# Designing an antibody Fv against a DUF1738 domain-containing protein from Clostridium sp.

Target sequence (residues written without a prefix): MSNREIISTEAMLRGFEYTGDNLFTFQEWKNRGYSVKKGEKAFLQTSIWKRTTKKDKDGKEISKMFMTKASLFTIDQVQLLN

Starting Fv (heavy chain H: and light chain L:, each numbered sequentially): VH: QVQLQESGPGLVKPSETLSLTCTVSGGSISRGKQLFGWIRQPPGKGLEWIGSIFTSGNTAYNPSLKSRVTISVDTSKNQFSLKMNSMTAADTAVYYCAREEWVRSSGRRLTLLPYIEYWGQGTLVTVSS VL: QSALTQPPSVSGAPGQRVAISCTGSSANIGGGEPVHWYQQLPRTAPKLLIYGNSNRASGVPDRFSGSQSGTSASLVITGLQPEDEADYFCQSVDSSLSAMVFGTGTKVTVL

Computed backbone of the complex, before any changes:
Amino acid sequence: MSNREIISTEAMLRGFEYTGDNLFTFQEWKNRGYSVKKGEKAFLQTSIWKRTTKKDKDGKEISKMFMTKASLFTIDQVQLLN
Amino acid sequence: QVQLQESGPGLVKPSETLSLTCTVSGGSISRGKQLFGWIRQPPGKGLEWIGSIFTSGNTAYNPSLKSRVTISVDTSKNQFSLKMNSMTAADTAVYYCAREEWVRSSGRRLTLLPYIEYWGQGTLVTVSS
Amino acid sequence: QSALTQPPSVSGAPGQRVAISCTGSSANIGGGEPVHWYQQLPRTAPKLLIYGNSNRASGVPDRFSGSQSGTSASLVITGLQPEDEADYFCQSVDSSLSAMVFGTGTKVTVL
């Protein structure tokens, strides 16, 4: 199950329609020029896939996926970064 | 006043596809953003969520059923529907369509408390060979 | 192994108080997911009683009340009436199952 499917399902269970561009982590919002408004709590906390890069015993890079918890904020919880 | 009515076959053979339609009356499903769902109840047993759909067409499904379920909406007919493939005897149940209510939050945060405000009457679907 | 567990049955005489527990976990009620309650009269569809832990739905008498604490929720019926004889289900969202989940159900019998 992709991150998009995970986030969309968890958002819908809480009545929020995920569009792909209206629900992000704190850092993802910041990368897009937004900050989370003071006092806001994450709308959704869920586990999503994250990529990490490791080396095997031969020193060759391999990419592995693992589940990690993420805190997601809606577009209504953010404001433009100064 | 919003009312929901299920329609479709009451008997389905094993391995076949169930197809149910929910007709909404007393209000247009295209007015505003609305969320509809399907829930089932085996005779004498508890309730199981099958899936939900926004009127935009966005869906979420119970992961235990997702591989065999499709929910769709037709706003021009004021209907939404359920298809469930590969039916077995374990799928014998009363099937309910439902409208879920939106939380009316304000300010900087949209907070939703998704609950089922309106239930259809239910339709018994028996899977029998 | 249901995500939300309820006692199979409770009973009381008319005018008495009964309480129905809904026991969850940190993946649902304990994680801050709200609890809703439904009444299902014999041979009918469920009907909303309580939403958002403690809010009564329109037309629901004051003798029905809901609360939540820790990983559990409770529905209380005071002044029990014969028409309250029904099945009662709690409902929430479980983040580990990624699903809307219903409690196992409780039959209330009026003696």

All structures and binding effects here are computed, not measured.

## H:F54M

H:Phe54 in CDR-H2 packs against target Met12, Phe16 and Glu17. With H:F54M, predicted binding deteriorates versus the starting design. The variant has no reliable pose, but flexible methionine plausibly covers this patch less well than a flat ring.

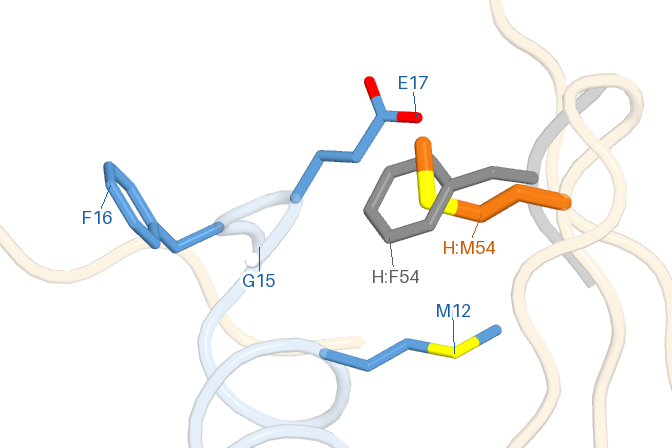
H:F54M beside target Met12, Gly15, Phe16 and Glu17, with the old side chain gray, the new one orange and the target's residues blue. The close-ups each come from a single predicted structure, whose polar contacts are dashed; the text goes by what most predictions agree on, which may be fewer bonds.

## H:K33V

H:Lys33 in CDR-H1 lies against target Glu17 and forms a salt bridge with it. In variant H:K33V, predicted affinity decreases sharply. No trustworthy pose emerges; valine presumably lacks both the reach and the charge to pair with the carboxylate.

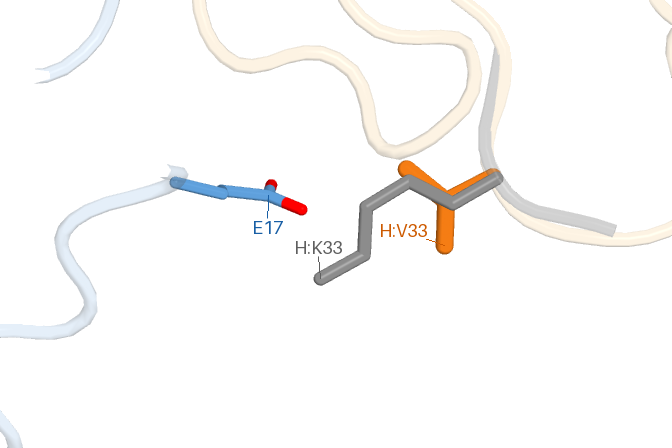
H:K33V laid onto the earlier design's pose, with target Glu17.

## L:S95L

L:Ser95 in CDR-L3 only grazes target Glu10 and Arg14. Introduced into the binder, L:S95L compromises computed affinity. The pose is uncertain, though a bulky hydrophobic group may fit poorly beside these charged residues.

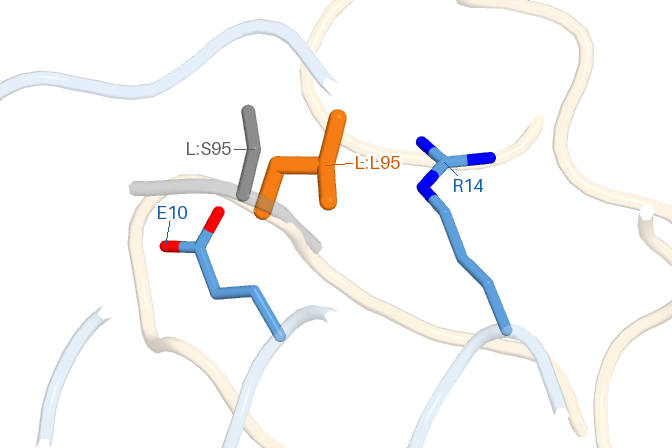
L:S95L near target Glu10 and Arg14.

## H:L112Y

H:Leu112 in CDR-H3 rests on target Gly15 and Phe16. Following H:L112Y, the binder is predicted to bind more strongly, and the mutation is kept.

Tyrosine retains both contacts, reaches Phe43 and hydrogen-bonds to Asp76. Nearby, H:Arg108 gains a hydrogen bond to the Lys38 backbone, and H:Leu110 packs on Asp76. Combining a ring with a polar tip probably suits this partly aromatic, partly polar surface.

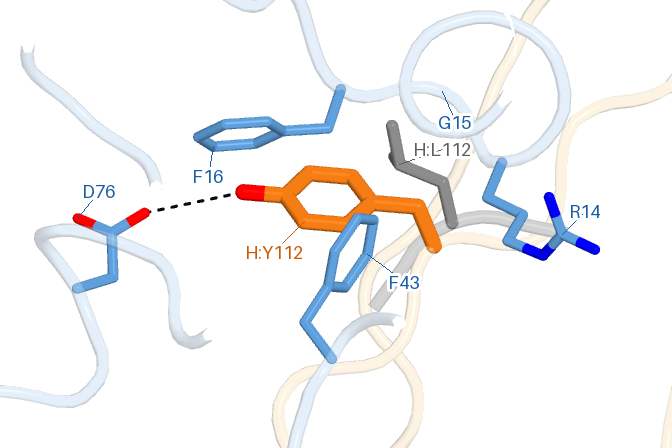
H:L112Y among target Arg14, Gly15, Phe16, Phe43 and Asp76.

## L:S98A

L:Ser98 in CDR-L3 hydrogen-bonds to target Glu10. For L:S98A, predicted binding is lower than in the best design so far. Alanine merely brushes Thr9, Glu10 and Leu13. Since the mutation removes only a hydroxyl, the lost hydrogen bond is the likely cause.

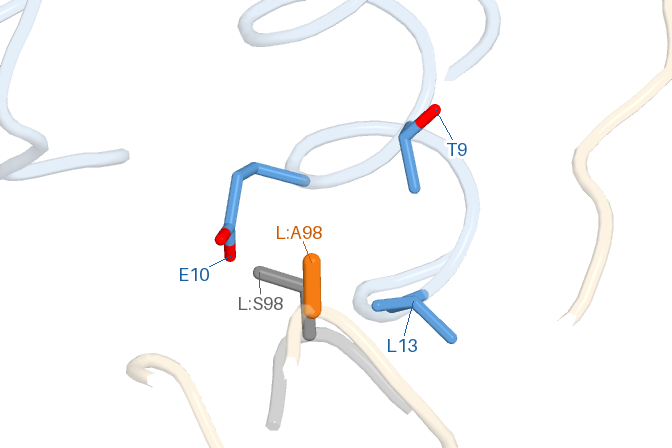
L:S98A beside target Thr9, Glu10 and Leu13.

## H:P114A

H:Pro114 in CDR-H3 packs against target Arg14 and Gly15. With H:P114A, modelled binding improves, so the best design so far becomes H:L112Y + H:P114A.

Alanine keeps only the Arg14 contact. H:Trp102 now meets Gly15, H:Tyr112 trades Gly15 for Thr74, and H:Arg108 loses its bond to Lys38. These mixed changes give no clear explanation, but removing proline's backbone constraint may let the loop settle more favorably.

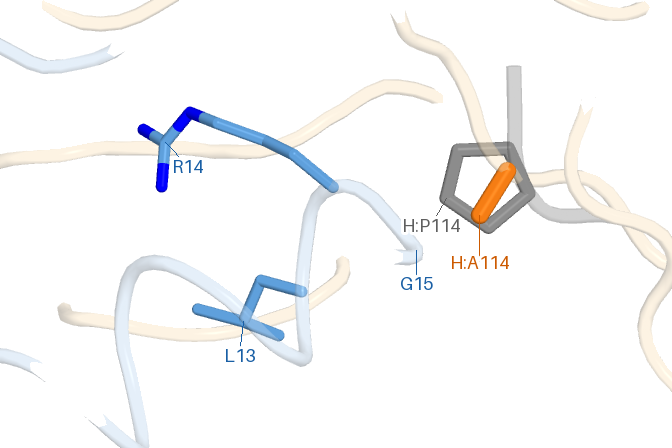
H:P114A with target Leu13, Arg14 and Gly15.

## H:K33Y

H:Lys33 still packs on target Glu17 and pairs with its charge. In variant H:K33Y, computed affinity decreases relative to the best design so far. Tyrosine makes only glancing contact with Glu17. Both small and large neutral replacements fall short, suggesting that the positive charge matters.

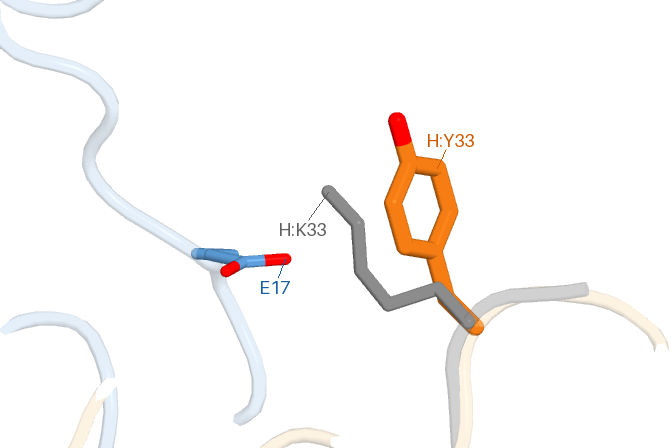
H:K33Y beside target Glu17.

## L:E33D

L:Glu33 in CDR-L1 forms a salt bridge with target Arg14. Introduced into the binder, L:E33D roughly conserves predicted affinity and is not adopted. Aspartate makes the same bridge, perhaps because the long, flexible arginine can accommodate a shorter partner.

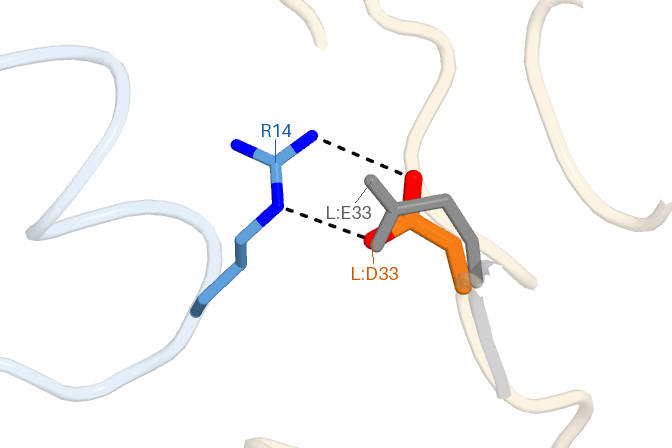
L:E33D with target Arg14.

## H:Y112V

H:Tyr112 now packs on target Phe16, Phe43 and Thr74 and hydrogen-bonds to Thr74 and Asp76. Following H:Y112V, the binder is expected to bind more weakly. Valine just skims Arg14, Gly15 and Phe43. It appears too short to fill the site, and its side chain cannot hydrogen-bond.

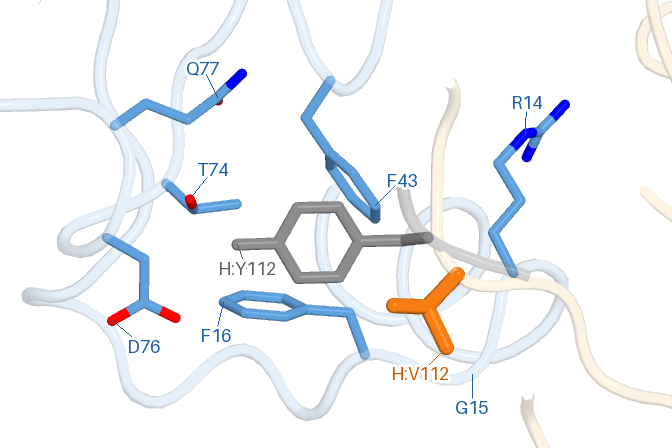
H:Y112V among target Arg14, Gly15, Phe16, Phe43, Thr74 and Asp76.

## H:Y112L

This mutation restores the original leucine alongside H:Ala114, replacing the tyrosine that spans target Phe16, Phe43, Thr74 and Asp76. For H:Y112L, predicted binding is lower. Leucine packs on both phenylalanines but makes no hydrogen bonds, so hydrophobic contact alone seems to leave part of this site unsatisfied.

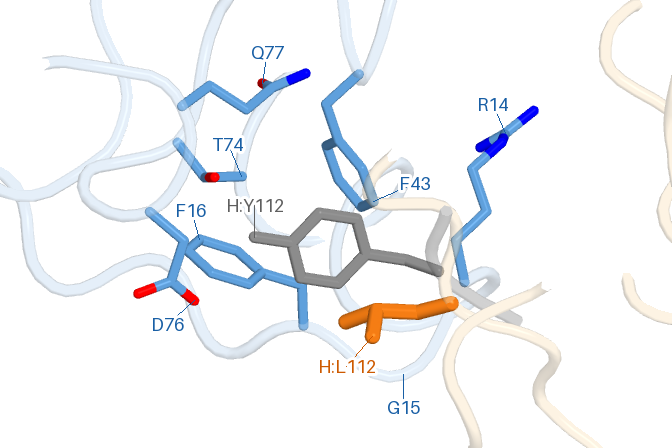
H:Y112L with target Phe16, Phe43, Thr74 and Asp76.

## L:E33S

L:Glu33 remains the charged partner of target Arg14. With L:E33S, computed binding deteriorates greatly versus the best design so far.

Serine holds no lasting target contact. H:Tyr112 also loses its packing on Thr74, while H:Arg109 moves away from the like-charged Lys41. Given that aspartate is tolerated, the negative charge appears to matter more than its exact reach.

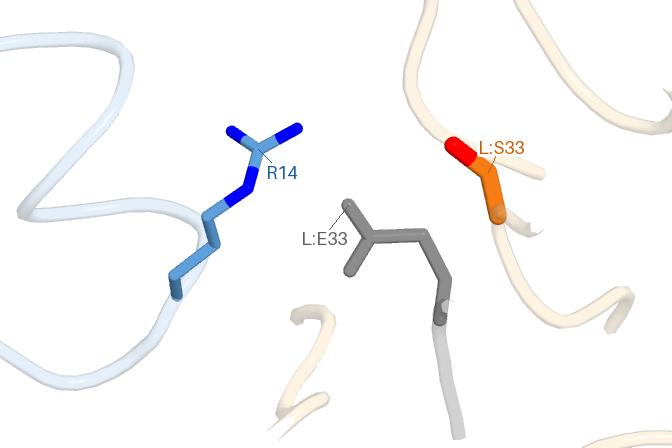
L:E33S near target Arg14.

## H:L113I

H:Leu113 in CDR-H3 makes only faint contact with target Arg14. In variant H:L113I, predicted affinity about matches the best design so far, and leucine stays. Isoleucine is equally peripheral, which probably explains the tolerance. H:Tyr112 loses its packing on Thr74 at no evident cost.

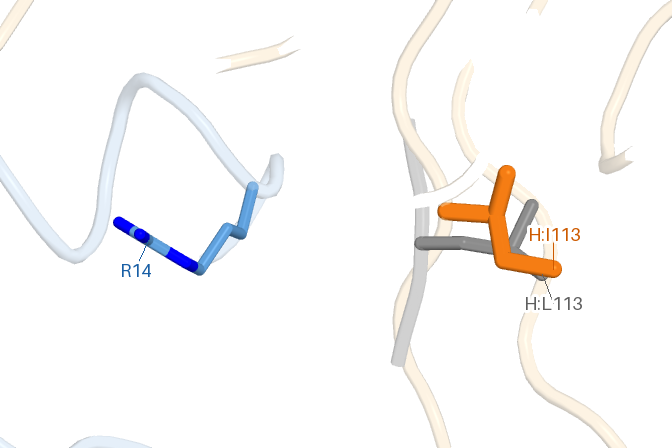
H:L113I near target Arg14.

## H:L110R

H:Leu110 in CDR-H3 packs on target Asp76. Introduced into the binder, H:L110R leaves modelled affinity about the same and is not kept.

Arginine finds no stable partner, despite carrying the charge opposite to Asp76. H:Arg109 also leaves the vicinity of Lys41. Relief of that repulsion may offset the lost packing, or both may matter little.

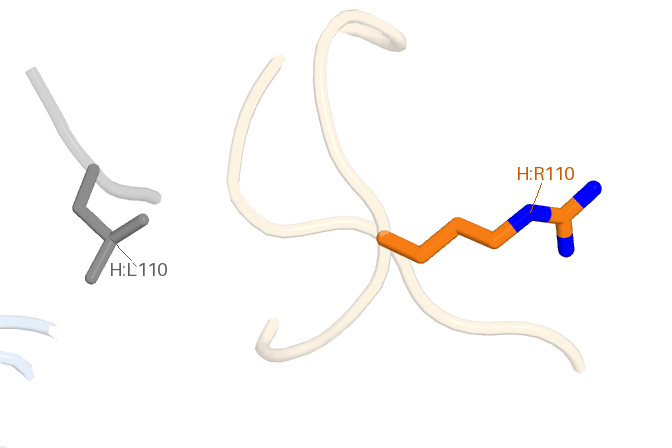
H:L110R with the old binder laid onto the new pose and no target residue close enough to draw.

## H:R104Y

H:Arg104 in CDR-H3 forms a salt bridge with target Asp76. Following H:R104Y, the binder is predicted to bind about as strongly as before, and arginine stays. Tyrosine packs on Asp76 instead. Either this compensates or the bridge contributes little, as is common for ion pairs exposed to water.

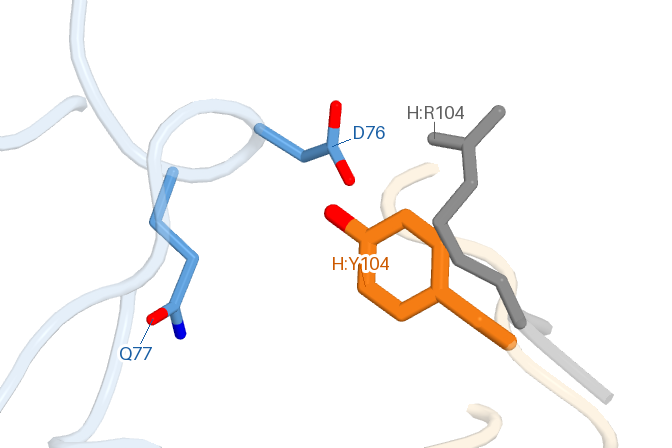
H:R104Y beside target Asp76 and Gln77.

## H:S56K

H:Ser56 in CDR-H2 hydrogen-bonds to target Glu17. For H:S56K, computed binding is lower.

Lysine hardly reaches Glu17, H:Lys33 loses its packing there, and H:Asn58 loses its hydrogen bond to the same residue. A second long, positive side chain probably disturbs a network that already serves this carboxylate.

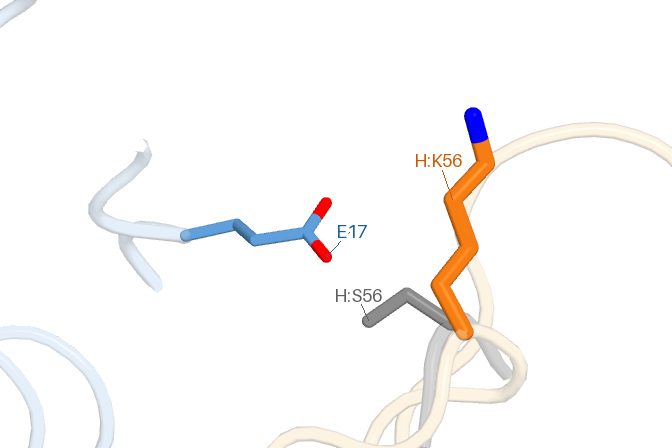
H:S56K near target Glu17.

## L:S95Y

L:Ser95 sits at the fringe of target Glu10 and Arg14. With L:S95Y, predicted binding deteriorates versus the best design so far. Tyrosine does pack on Arg14, so the contacts alone do not explain the loss. Together with the leucine variant, the result suggests that bulk is unwelcome here.

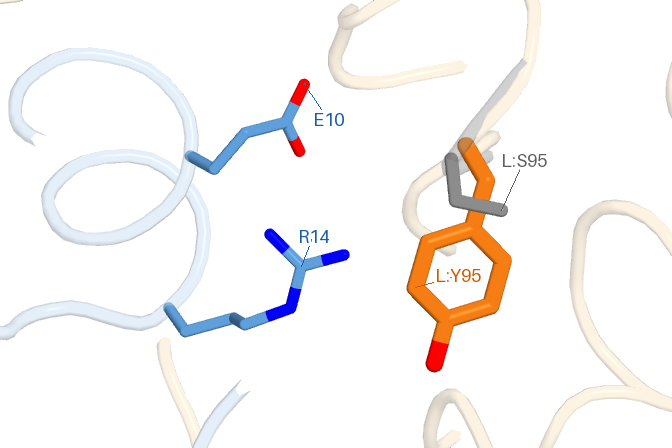
L:S95Y with target Glu10 and Arg14.

## H:Y112Q

H:Tyr112 lies against target Phe16, Phe43 and Thr74, with hydrogen bonds to Thr74 and Asp76. In variant H:Y112Q, predicted affinity increases relative to the best design so far, and the mutation is kept.

Glutamine still packs on both phenylalanines but hydrogen-bonds to the backbone of Arg14 and Gly15. New packing also appears between H:Ser52 and Met12, H:Phe54 and Gly15, and H:Leu110 and Phe43. The amide likely suits the backbone groups where the target's helix gives way to a loop. Glutamine and tyrosine can both pack and hydrogen-bond, which may explain their advantage over leucine and valine.

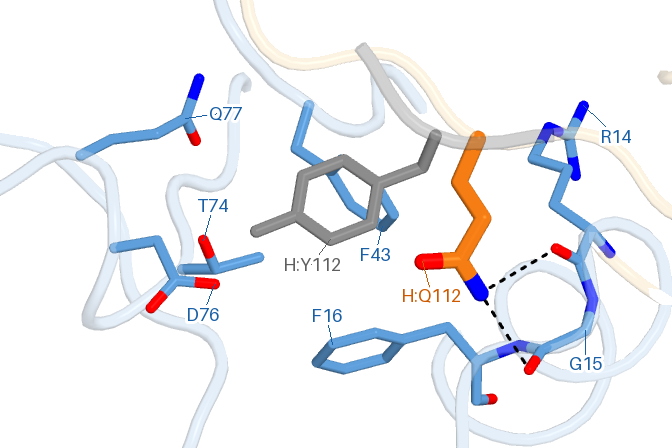
H:Y112Q among target Arg14, Gly15, Phe16, Phe43, Thr74 and Asp76.

## The final design

The best design overall carries H:L112Q + H:P114A. It is predicted to bind far better than the starting design, with moderate confidence in the modelled interface.

Final sequence: VH: QVQLQESGPGLVKPSETLSLTCTVSGGSISRGKQLFGWIRQPPGKGLEWIGSIFTSGNTAYNPSLKSRVTISVDTSKNQFSLKMNSMTAADTAVYYCAREEWVRSSGRRLTQLAYIEYWGQGTLVTVSS VL: QSALTQPPSVSGAPGQRVAISCTGSSANIGGGEPVHWYQQLPRTAPKLLIYGNSNRASGVPDRFSGSQSGTSASLVITGLQPEDEADYFCQSVDSSLSAMVFGTGTKVTVL

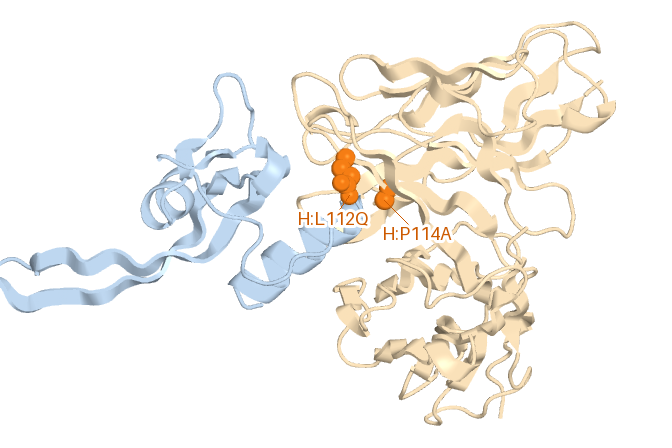
The whole final complex, with the target pale blue, the binder pale orange and the side chains that differ from the start as orange spheres.

## What this target wants from a binder

The predictions favor complementary charges at two sites. Target Arg14 wants an acidic partner at L:33, either glutamate or aspartate. Target Glu17 wants H:Lys33, supported by hydrogen bonds from H:Ser56 and H:Asn58. The small hydroxyl of L:Ser98 is preferred beside Glu10.

For packing, they favor the ring of H:Phe54 over target Met12 and the Gly15–Glu17 loop. H:Leu35, H:Trp49, H:Ala60 and L:Val93 cover Met12 and Leu13, although these positions are untested. In CDR-H3, H:112 does best with a side chain that packs on Phe16 and Phe43 while hydrogen-bonding, glutamine ahead of tyrosine. Alanine is preferred to proline at H:114, while H:104, H:110 and H:113 each tolerate the one substitution tried.

The predictions disfavor neutral residues at H:33 or L:33, purely aliphatic side chains at H:112, bulk at L:95, and an extra lysine at H:56.